A tryptophan, the bulkiest of residues, sits in a loop beside strands that mix charged and hydrophobic side chains. This surface belongs to the target, UPF0235 protein C0630_08145 from Gammaproteobacteria.

Target sequence: MAILSTDWYRWEGDDLLLRLRVQPRAGRDQFVGPYGDQYKVRITAPPVEGKANEHLLRFLAKAFGVSREQVSLISGDSCKNKGFRIQGPRKFPISLTKP

The binder is a nanobody, whose framework carries three variable loops, CDR1, CDR2 and CDR3.

Starting sequence: QVQLQESGGGLVQPGGSLRLSCAASGRISSTSDMSWFRQAPGKEREFVAVATSSGGWTFYADSVQGRFTVSRDDAKNTVYLQMNSLKPEDTAVYYCAIIEVGRNVNEPDYWGQGTQVTVSS

In silico complex, binder last:
């Protein structure tokens, strides 16, 4: 049984907040697993911050079954440690618990 | 229309502390984030901290992590920035901002007028 870190996600009402550790230039987009107080994710985009962020917003929207405007970057515009908000997720590509 | 008014800026010695406040007037969406940015002379405005709700999650720029604490009181539509262990490089005009639904951290919908913080011997 994997030990789930509660520090990488949080619910605020129906909004899901995530702390992601981003690894760019991967072979495919992939949710990897908990990594300290973050969840590690790999993306195919290059490590150019504008391109990586845009790619992540689209990837998360598709993965969590929401439209692009329901995903926003809260923090980490220029670094690998990024915070995201997902409004009303309808799909769950990773294991998490809603209280 | 949302209006933001910062207060609490001033002159402080290195190692000192200041607490900034920013009150919002008008309607704020329940999903809005309240944030702080700063701009030093000759530099671009940069993100400092954000709070998602009263008692919610907070995020910080690396340069202030561990020294600054952002918080908010949603009943008062007010965001605070407690700045400890201040350094000369923290000298800047500090701006309060509101980021509404569907916006990213670099796309605030509303900005305050700014408050000067000067850290000098």
């Amino acid at each position: 049984m994997a030990i789930l870190s509660t520090d990488w996600y949080r619910w605020e009402g129906d909004d899901l907040l995530l702390r992601l550790r981003v690894q760019p230039r991967a072979g495919r987009d992939q949710f990897v697993g908990p990594y300290g107080d973050q969840y590690k994710v790999r993306i195919t985009a290059p490590p150019v911050e504008g391109k990586a962020n845009e790619h992540l917003l689209r990837f998360l929207a598709k993965a969590f079954g929401v439209s692009r405007e329901q995903v926003s970057l809260i923090s980490g515009d220029s670094c690998k440690n990024k915070g995201f908000r997902i409004q009303g997720p309808r799909k769950f590509p990773i294991s998490l618990t809603k209280p | 229309q949302v209006q933001l008014q910062e207060s609490g800026g001033g002159l402080v010695q290195p190692g000192g502390s200041l607490r900034l406040s920013c009150a919002a007037s008008g309607r704020i969406s329940s999903t809005s984030d309240m944030s702080w940015f700063r701009q030093a002379p000759g530099k671009e405005r940069e993100f400092v901290a954000v709070a998602t709700s009263s008692g919610g999650w907070t995020f910080y720029a690396d340069s202030v992590q561990g020294r600054f604490t952002v918080s908010r009181d949603d009943a008062k539509n007010t965001v605070y920035l407690q700045m400890n262990s201040l350094k000369p490089e923290d000298t800047a005009v500090y701006y309060c901002a509101i980021i509404e639904v569907g916006r990213n951290v670099n796309e605030p919908d509303y900005w305050g007028q700014g408050t000067q913080v000067t850290v000098s011997s």

All structures and binding outcomes here are computed predictions, and none comes from an assay. Mutations are always in the binder, and numbering runs sequentially along each chain instead of following an antibody scheme.

## Design 1

Q: What does S53V+N104I do, making two polar residues in CDR2 and CDR3 hydrophobic?

A: Predicted affinity falls relative to the start. Both mutations remove side chains able to form hydrogen bonds, but neither nanobody can be placed reliably on the target, so no particular contact explains the loss.

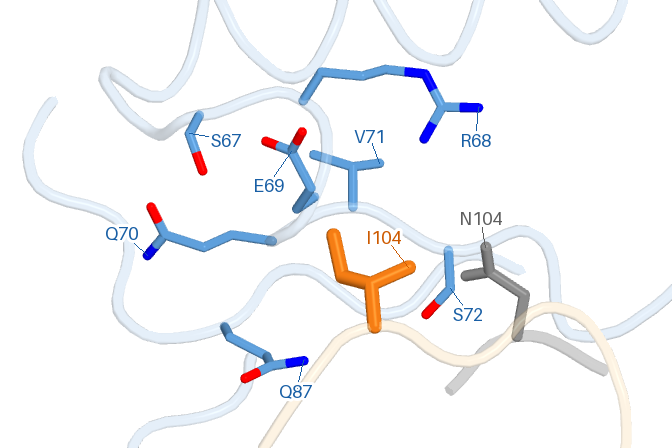
N104I is overlaid near target residues S67 to S72, with the old side chain gray, the new one orange and the target's residues blue. Each close-up shows one of several predicted models, with close polar atoms joined by dashes; the text counts only contacts that most of the models share.

## Design 2

Q: How does the starting nanobody respond to D33E+R103I, which lengthens an acid in CDR1 and removes a positive charge from CDR3?

A: The modelled interaction gets weaker. With no trustworthy structure before or after, the effects of length and charge cannot be told apart.

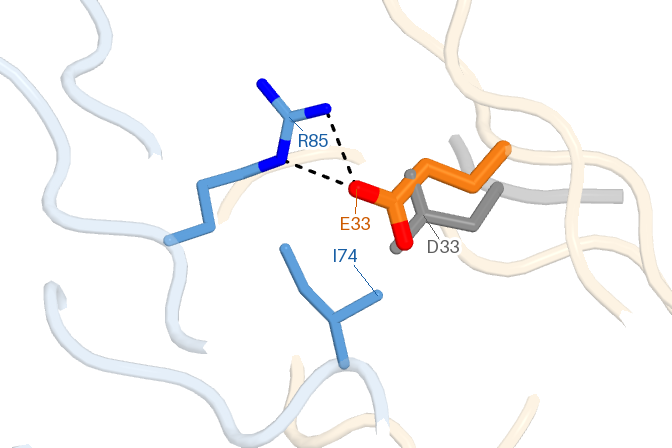
D33E appears beside target residues I74 and R85.

## Design 3

Q: What follows from F59V alone, which trades an aromatic ring in CDR2 for a small branched side chain?

A: Predicted affinity is lower than at the start. Valine offers less surface for packing, which may be the reason, though the binding geometry remains uncertain.

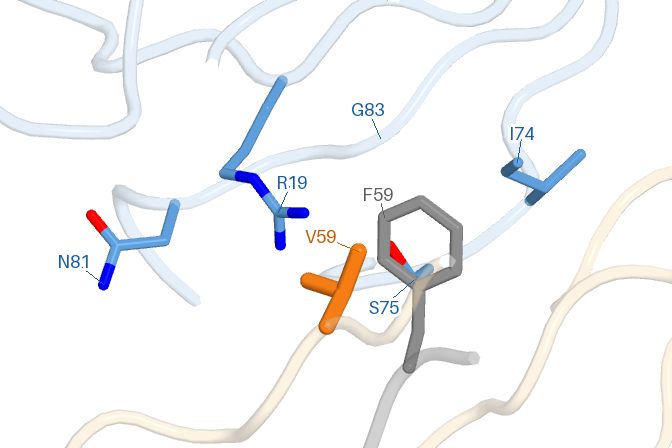
F59V is shown with target residues R19, I74, S75 and G83.

## Design 4

Q: What if T52Y+V105F adds aromatic rings to both CDR2 and CDR3?

A: The pair is predicted to impair binding, and the start remains the best design so far. Rings need room, but the model is too unsettled to show whether either is crowded.

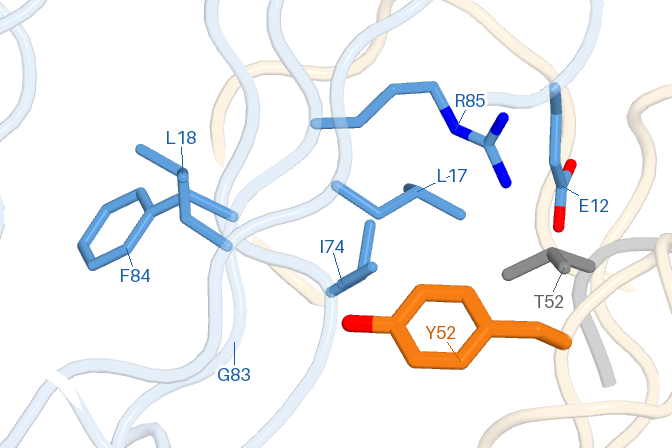
T52Y is drawn among target residues E12, L17, I74 and R85.

## Design 5

Q: How does S53D+G102V fare, with a new acid in CDR2 and a valine replacing a CDR3 glycine?

A: Predicted affinity falls. Losing glycine restricts the shapes a loop can take, although no dependable contacts link that, or the added charge, to this result.

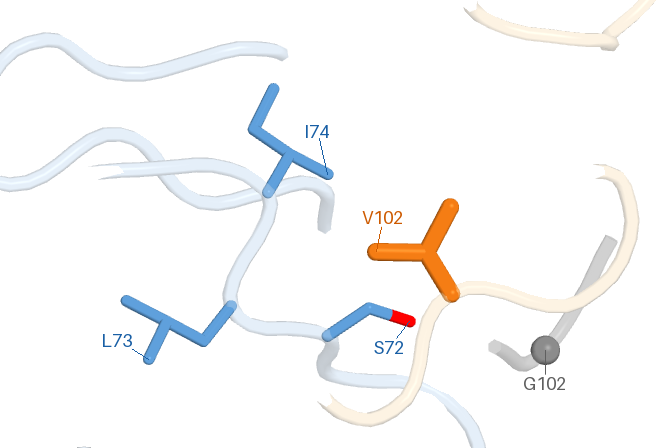
G102V is overlaid near target residues S72, L73 and I74.

## Design 6

Q: Within CDR2, what comes of T52D+W57Y, which adds a negative charge and shrinks an aromatic side chain?

A: The modelled interaction is weaker than the starting one. The nanobody still has no well-defined position on the target, so the cause stays open.

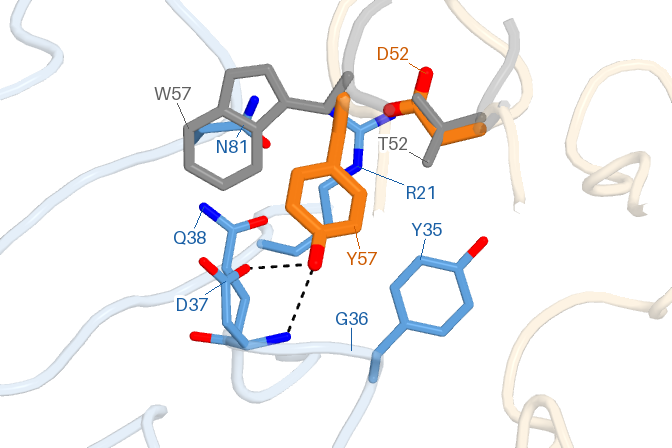
T52D+W57Y is overlaid near target residues R21, Y35, D37 and N81.

## Design 7

Q: What is the effect of F59Y+G102A, which adds a hydroxyl in CDR2 and a methyl in CDR3?

A: Predicted affinity is lower, again without a reliable structure to explain why. None of the mutations tried up to here is kept.

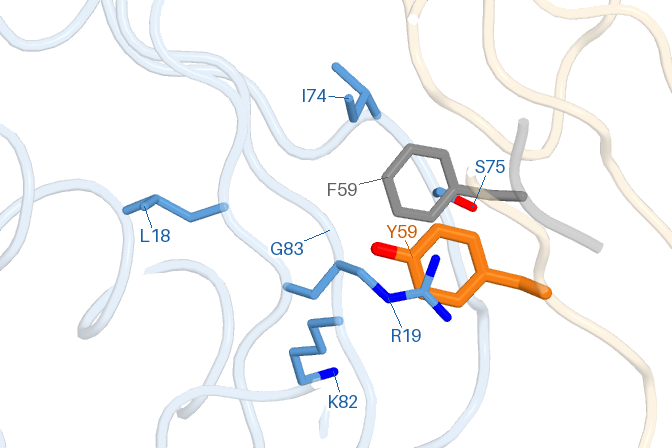
F59Y appears with target residues R19, I74, S75 and G83.

## Design 8

Q: What happens when T58D replaces a CDR2 threonine with aspartate?

A: Predicted affinity rises sharply, and T58D is carried forward in the best design so far. The nanobody now takes a defined position against the target's strands, where D58 makes a backbone hydrogen bond to target R19.

It is tempting to imagine a salt bridge between an acid and an arginine, but none is seen. A backbone bond does not require aspartate, so this contact leaves the size of the gain unexplained.

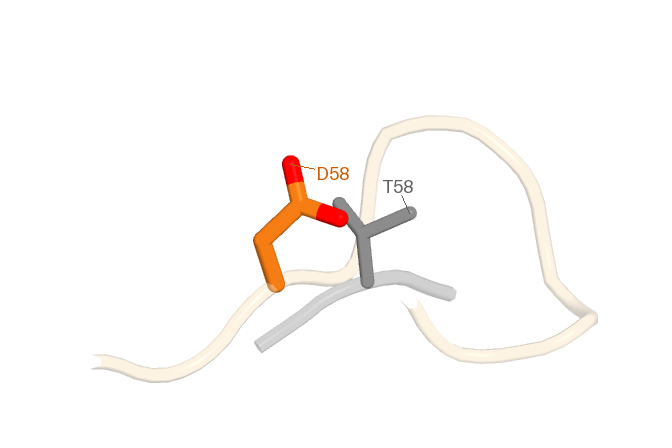
T58D is shown with no target residue close enough to be drawn.

## Design 9

Q: On top of T58D, what does S54K+N104Y do, placing lysine in CDR2 and tyrosine in CDR3?

A: The modelled interaction gets weaker, and the pair is dropped. Binder S54 hydrogen bonds to target R10 and E12, whereas K54 keeps only the contacts with E12. Binder N104 bonds to the backbone of target L73, while Y104 instead rests against target E54 and R68.

The whole nanobody shifts. Its T52 gains a bond to target E12 and its V101 meets target Q87, but its V105 leaves target S75. The lost polar contacts may outweigh these gains, though neither mutation can be blamed alone.

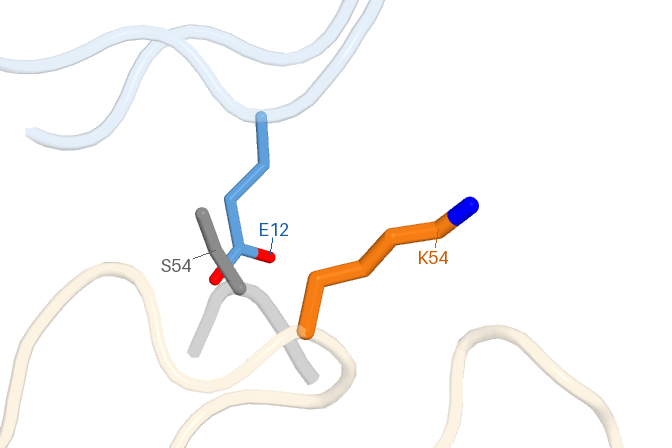
S54K is overlaid beside target residue E12.

## Design 10

Q: What results from D33F+R103E, which makes the CDR1 acid aromatic and reverses a charge in CDR3?

A: Predicted affinity falls steeply. In the best design so far, binder D33 forms a salt bridge with target R85, while binder R103 only grazes target S72 and L73. The mutant has no reliable placement. Phenylalanine cannot form that salt bridge, which is a plausible cause, but the charge reversal may contribute.

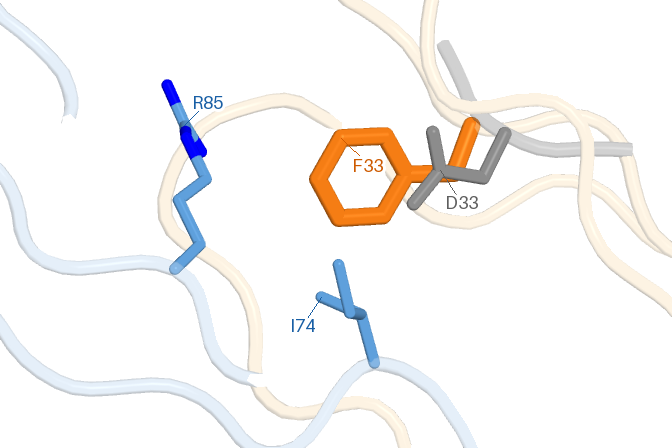
D33F is drawn with target residues I74 and R85.

## Design 11

Q: What does V105I do, adding one carbon to a CDR3 side chain?

A: It is predicted to impair binding severely. Binder V105 hydrogen bonds to target L73, backbone to backbone, and nestles against target L73, I74 and S75. With isoleucine, the model no longer settles on a bound arrangement. Paired backbones hold a side chain close to the opposing surface, so there may be no room for anything larger.

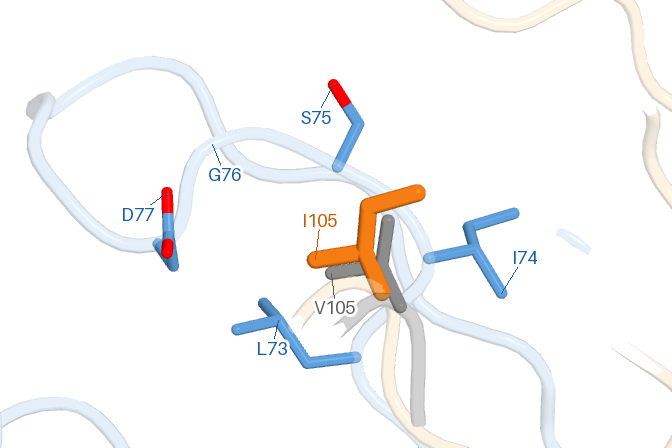
V105I appears alongside target residues L73 to D77.

## Design 12

Q: How does W57M+V101Y fare, removing an aromatic side chain from CDR2 and adding one to CDR3?

A: Predicted affinity rises, and both mutations join T58D in the best design so far. Binder V101 scarcely reaches target D15, but Y101 hydrogen bonds to it and lies against target D15, R85 and Q87. Tyrosine seems suited to this polar patch, offering a ring for packing and a hydroxyl for the acid. The flexible M57 keeps most of tryptophan's neighbours, target W8, Y9, R10, L17 and R19, losing L18.

Elsewhere, binder T52 gains a hydrogen bond to target E12 and packing against L17, and framework D62 bonds to target N81. Binder F47 parts from target G76, and binder S54 loses its bonds to target R10. The gain belongs to the pair, since neither mutation is tested alone.

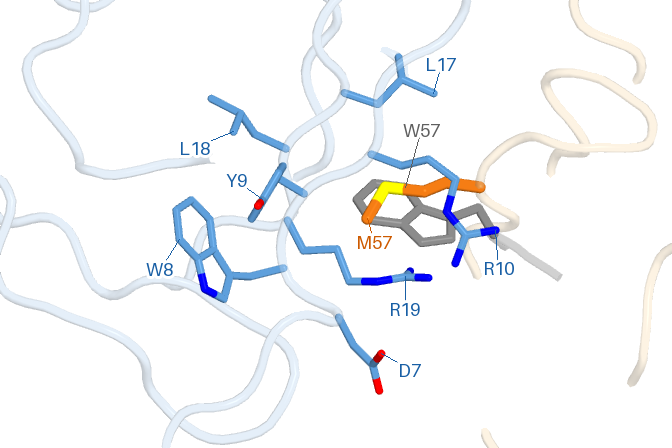
W57M is shown among target residues W8, Y9, R10, L17, L18 and R19.

## Design 13

Q: What if M57K+F59Y makes two CDR2 side chains more polar?

A: The modelled interaction gets much weaker, and the nanobody loses its defined position. Before the change, binder M57 lies against a patch that includes target R10 and R19, and binder F59 covers target R19, I74, S75 and G83. Lysine may be repelled by those arginines, and tyrosine may bury a hydroxyl without a partner. Either could account for the loss.

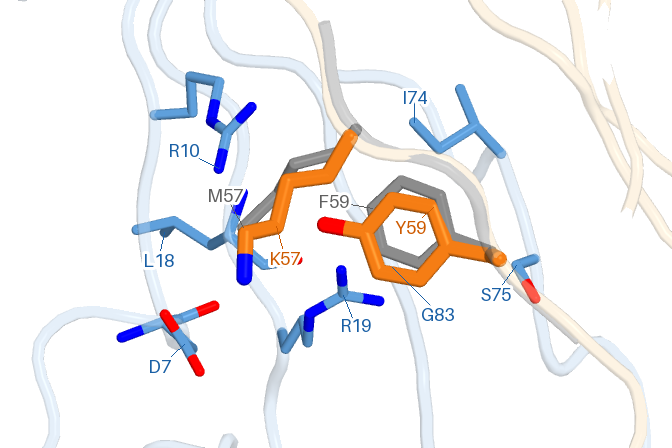
M57K+F59Y is drawn with target residues R10, R19, I74 and S75.

## Design 14

Q: What comes of G56S, which gives a CDR2 glycine a small polar side chain?

A: Predicted affinity is essentially unchanged, so glycine stays. Binder G56 brushes target R10 and E12, and S56 forms a hydrogen bond to E12. A new bond need not bring a net gain, perhaps because it merely replaces bonds to water.

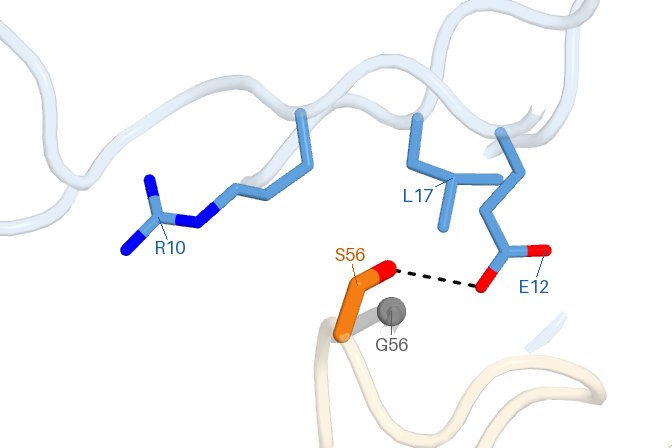
G56S appears near target residues R10, E12 and L17.

## Design 15

Q: How does CDR2 respond to T52Y+G56R, which introduces a tyrosine and an arginine?

A: Predicted affinity is far lower. Binder T52 bonds to target E12 and sits against L17, with binder G56 close by, and the mutant yields no dependable complex. Crowding is a reasonable inference, since position 56 tolerates the small serine and both new residues are much larger.

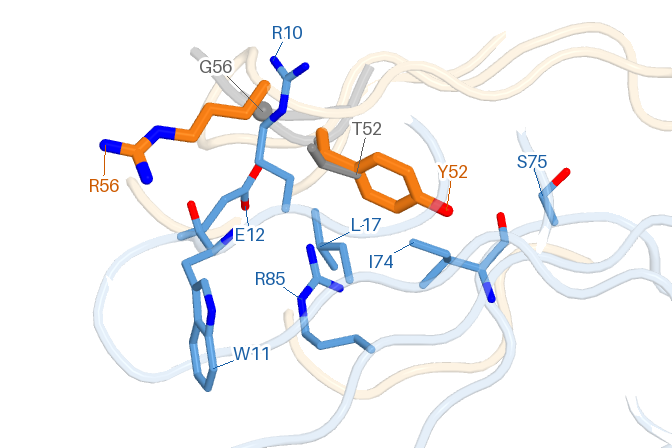
T52Y+G56R is shown with target residues R10, E12, L17 and R85.

## Design 16

Q: What does I28T+D58T do, making a CDR1 residue polar and restoring the original threonine in CDR2?

A: The modelled interaction gets stronger, making this the best design so far. Binder residue 28 has no lasting contact with the target in either form, and T58 makes the same backbone hydrogen bond to target R19 as D58.

The contacts therefore do not explain the gain. The result does show that the aspartate, so helpful earlier, is dispensable alongside the other mutations now present.

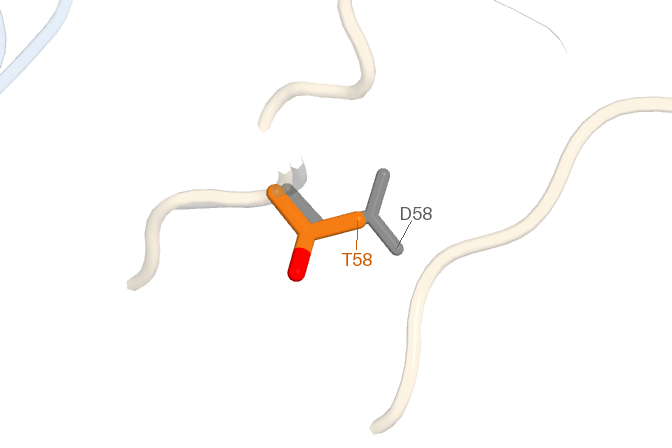
D58T is shown with no target residue near enough to appear.

## Design 17

Q: What follows from S53G+E100P, which puts a flexible glycine in CDR2 and a rigid proline in CDR3?

A: The pair is predicted to impair binding and is not kept. Binder S53 hydrogen bonds to target E12, whereas G53 only skims target E12 and R85. Binder M57 also loses its backbone bond to E12. This looser hold may explain the result. Binder residue 100 makes no steady contact either way, though proline could alter its loop.

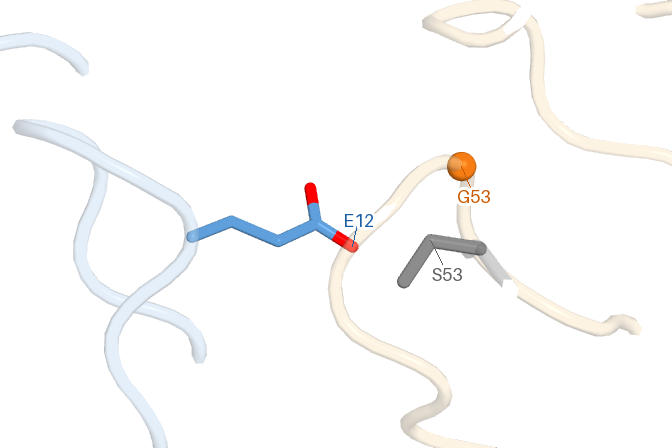
S53G is drawn beside target residue E12.

## Design 18

Q: What is the effect of D33E+T52K, with a longer acid in CDR1 and a lysine in CDR2?

A: Predicted affinity falls a long way. Binder D33 pairs with target R85, and binder T52 contacts target E12 and L17, but the mutant cannot be positioned with confidence. On paper both new charges complement their neighbours, which suggests that side-chain length and fit matter here as well as charge.

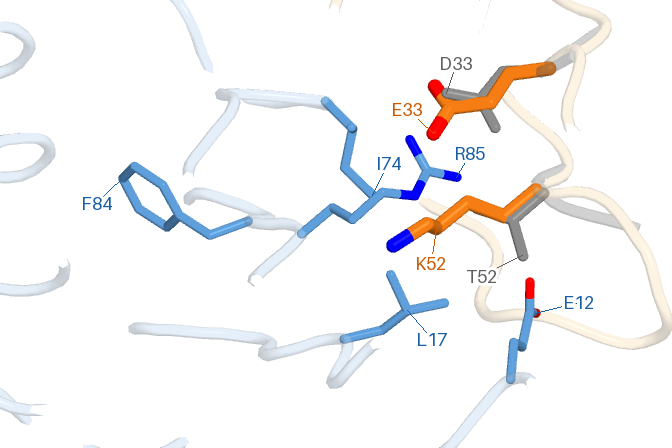
D33E+T52K appears with target residues E12, L17, I74 and R85.

## What the target wants

The best design overall is design 16, which differs from the start by I28T+W57M+V101Y. Its predicted affinity is far higher than the start's, and its interface is modelled with confidence.

Final sequence: QVQLQESGGGLVQPGGSLRLSCAASGRTSSTSDMSWFRQAPGKEREFVAVATSSGGMTFYADSVQGRFTVSRDDAKNTVYLQMNSLKPEDTAVYYCAIIEYGRNVNEPDYWGQGTQVTVSS

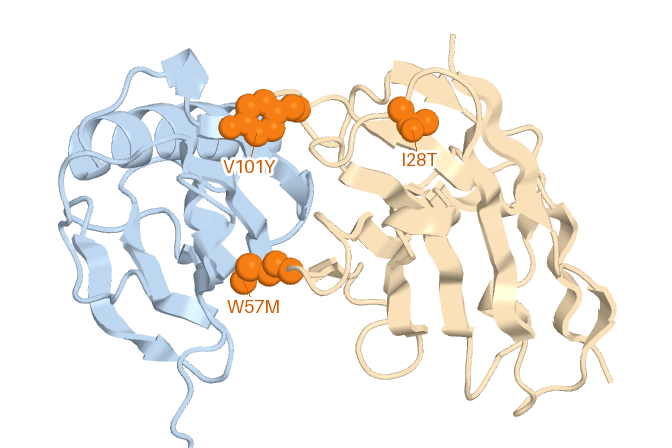
The whole final complex shows the target in pale blue and the binder in pale orange, with the side chains of I28T+W57M+V101Y as orange spheres.

The predictions favor short polar side chains facing the target's charges. Binder D33 forms the salt bridge with target R85, while binder T52 and S53 hydrogen bond to target E12. The CDR2 backbone from G55 to T58 adds bonds to target R10, E12 and R19, with glycine or serine acceptable at position 56.

For packing, they favor uncharged, hydrophobic residues: methionine at 57 against target Y9, L17 and R19, and phenylalanine at 59 over target R19, I74, S75 and G83. From the framework, F47 touches target S75 and D62 bonds to target N81. In CDR3, they favor tyrosine at 101 reaching target D15, with asparagine at 104 and valine at 105 holding the backbone of target L73.

The clearest changes to avoid, each tested alone, are enlarging binder V105 to isoleucine and, in the starting nanobody, shrinking F59 to valine. Paired mutations give less certain warnings against replacing binder D33, S53 or N104, adding bulk at 52 or 56, and placing lysine at 57 or tyrosine at 59. Across this surface, the predictions favor side chains whose size fits as well as their chemistry.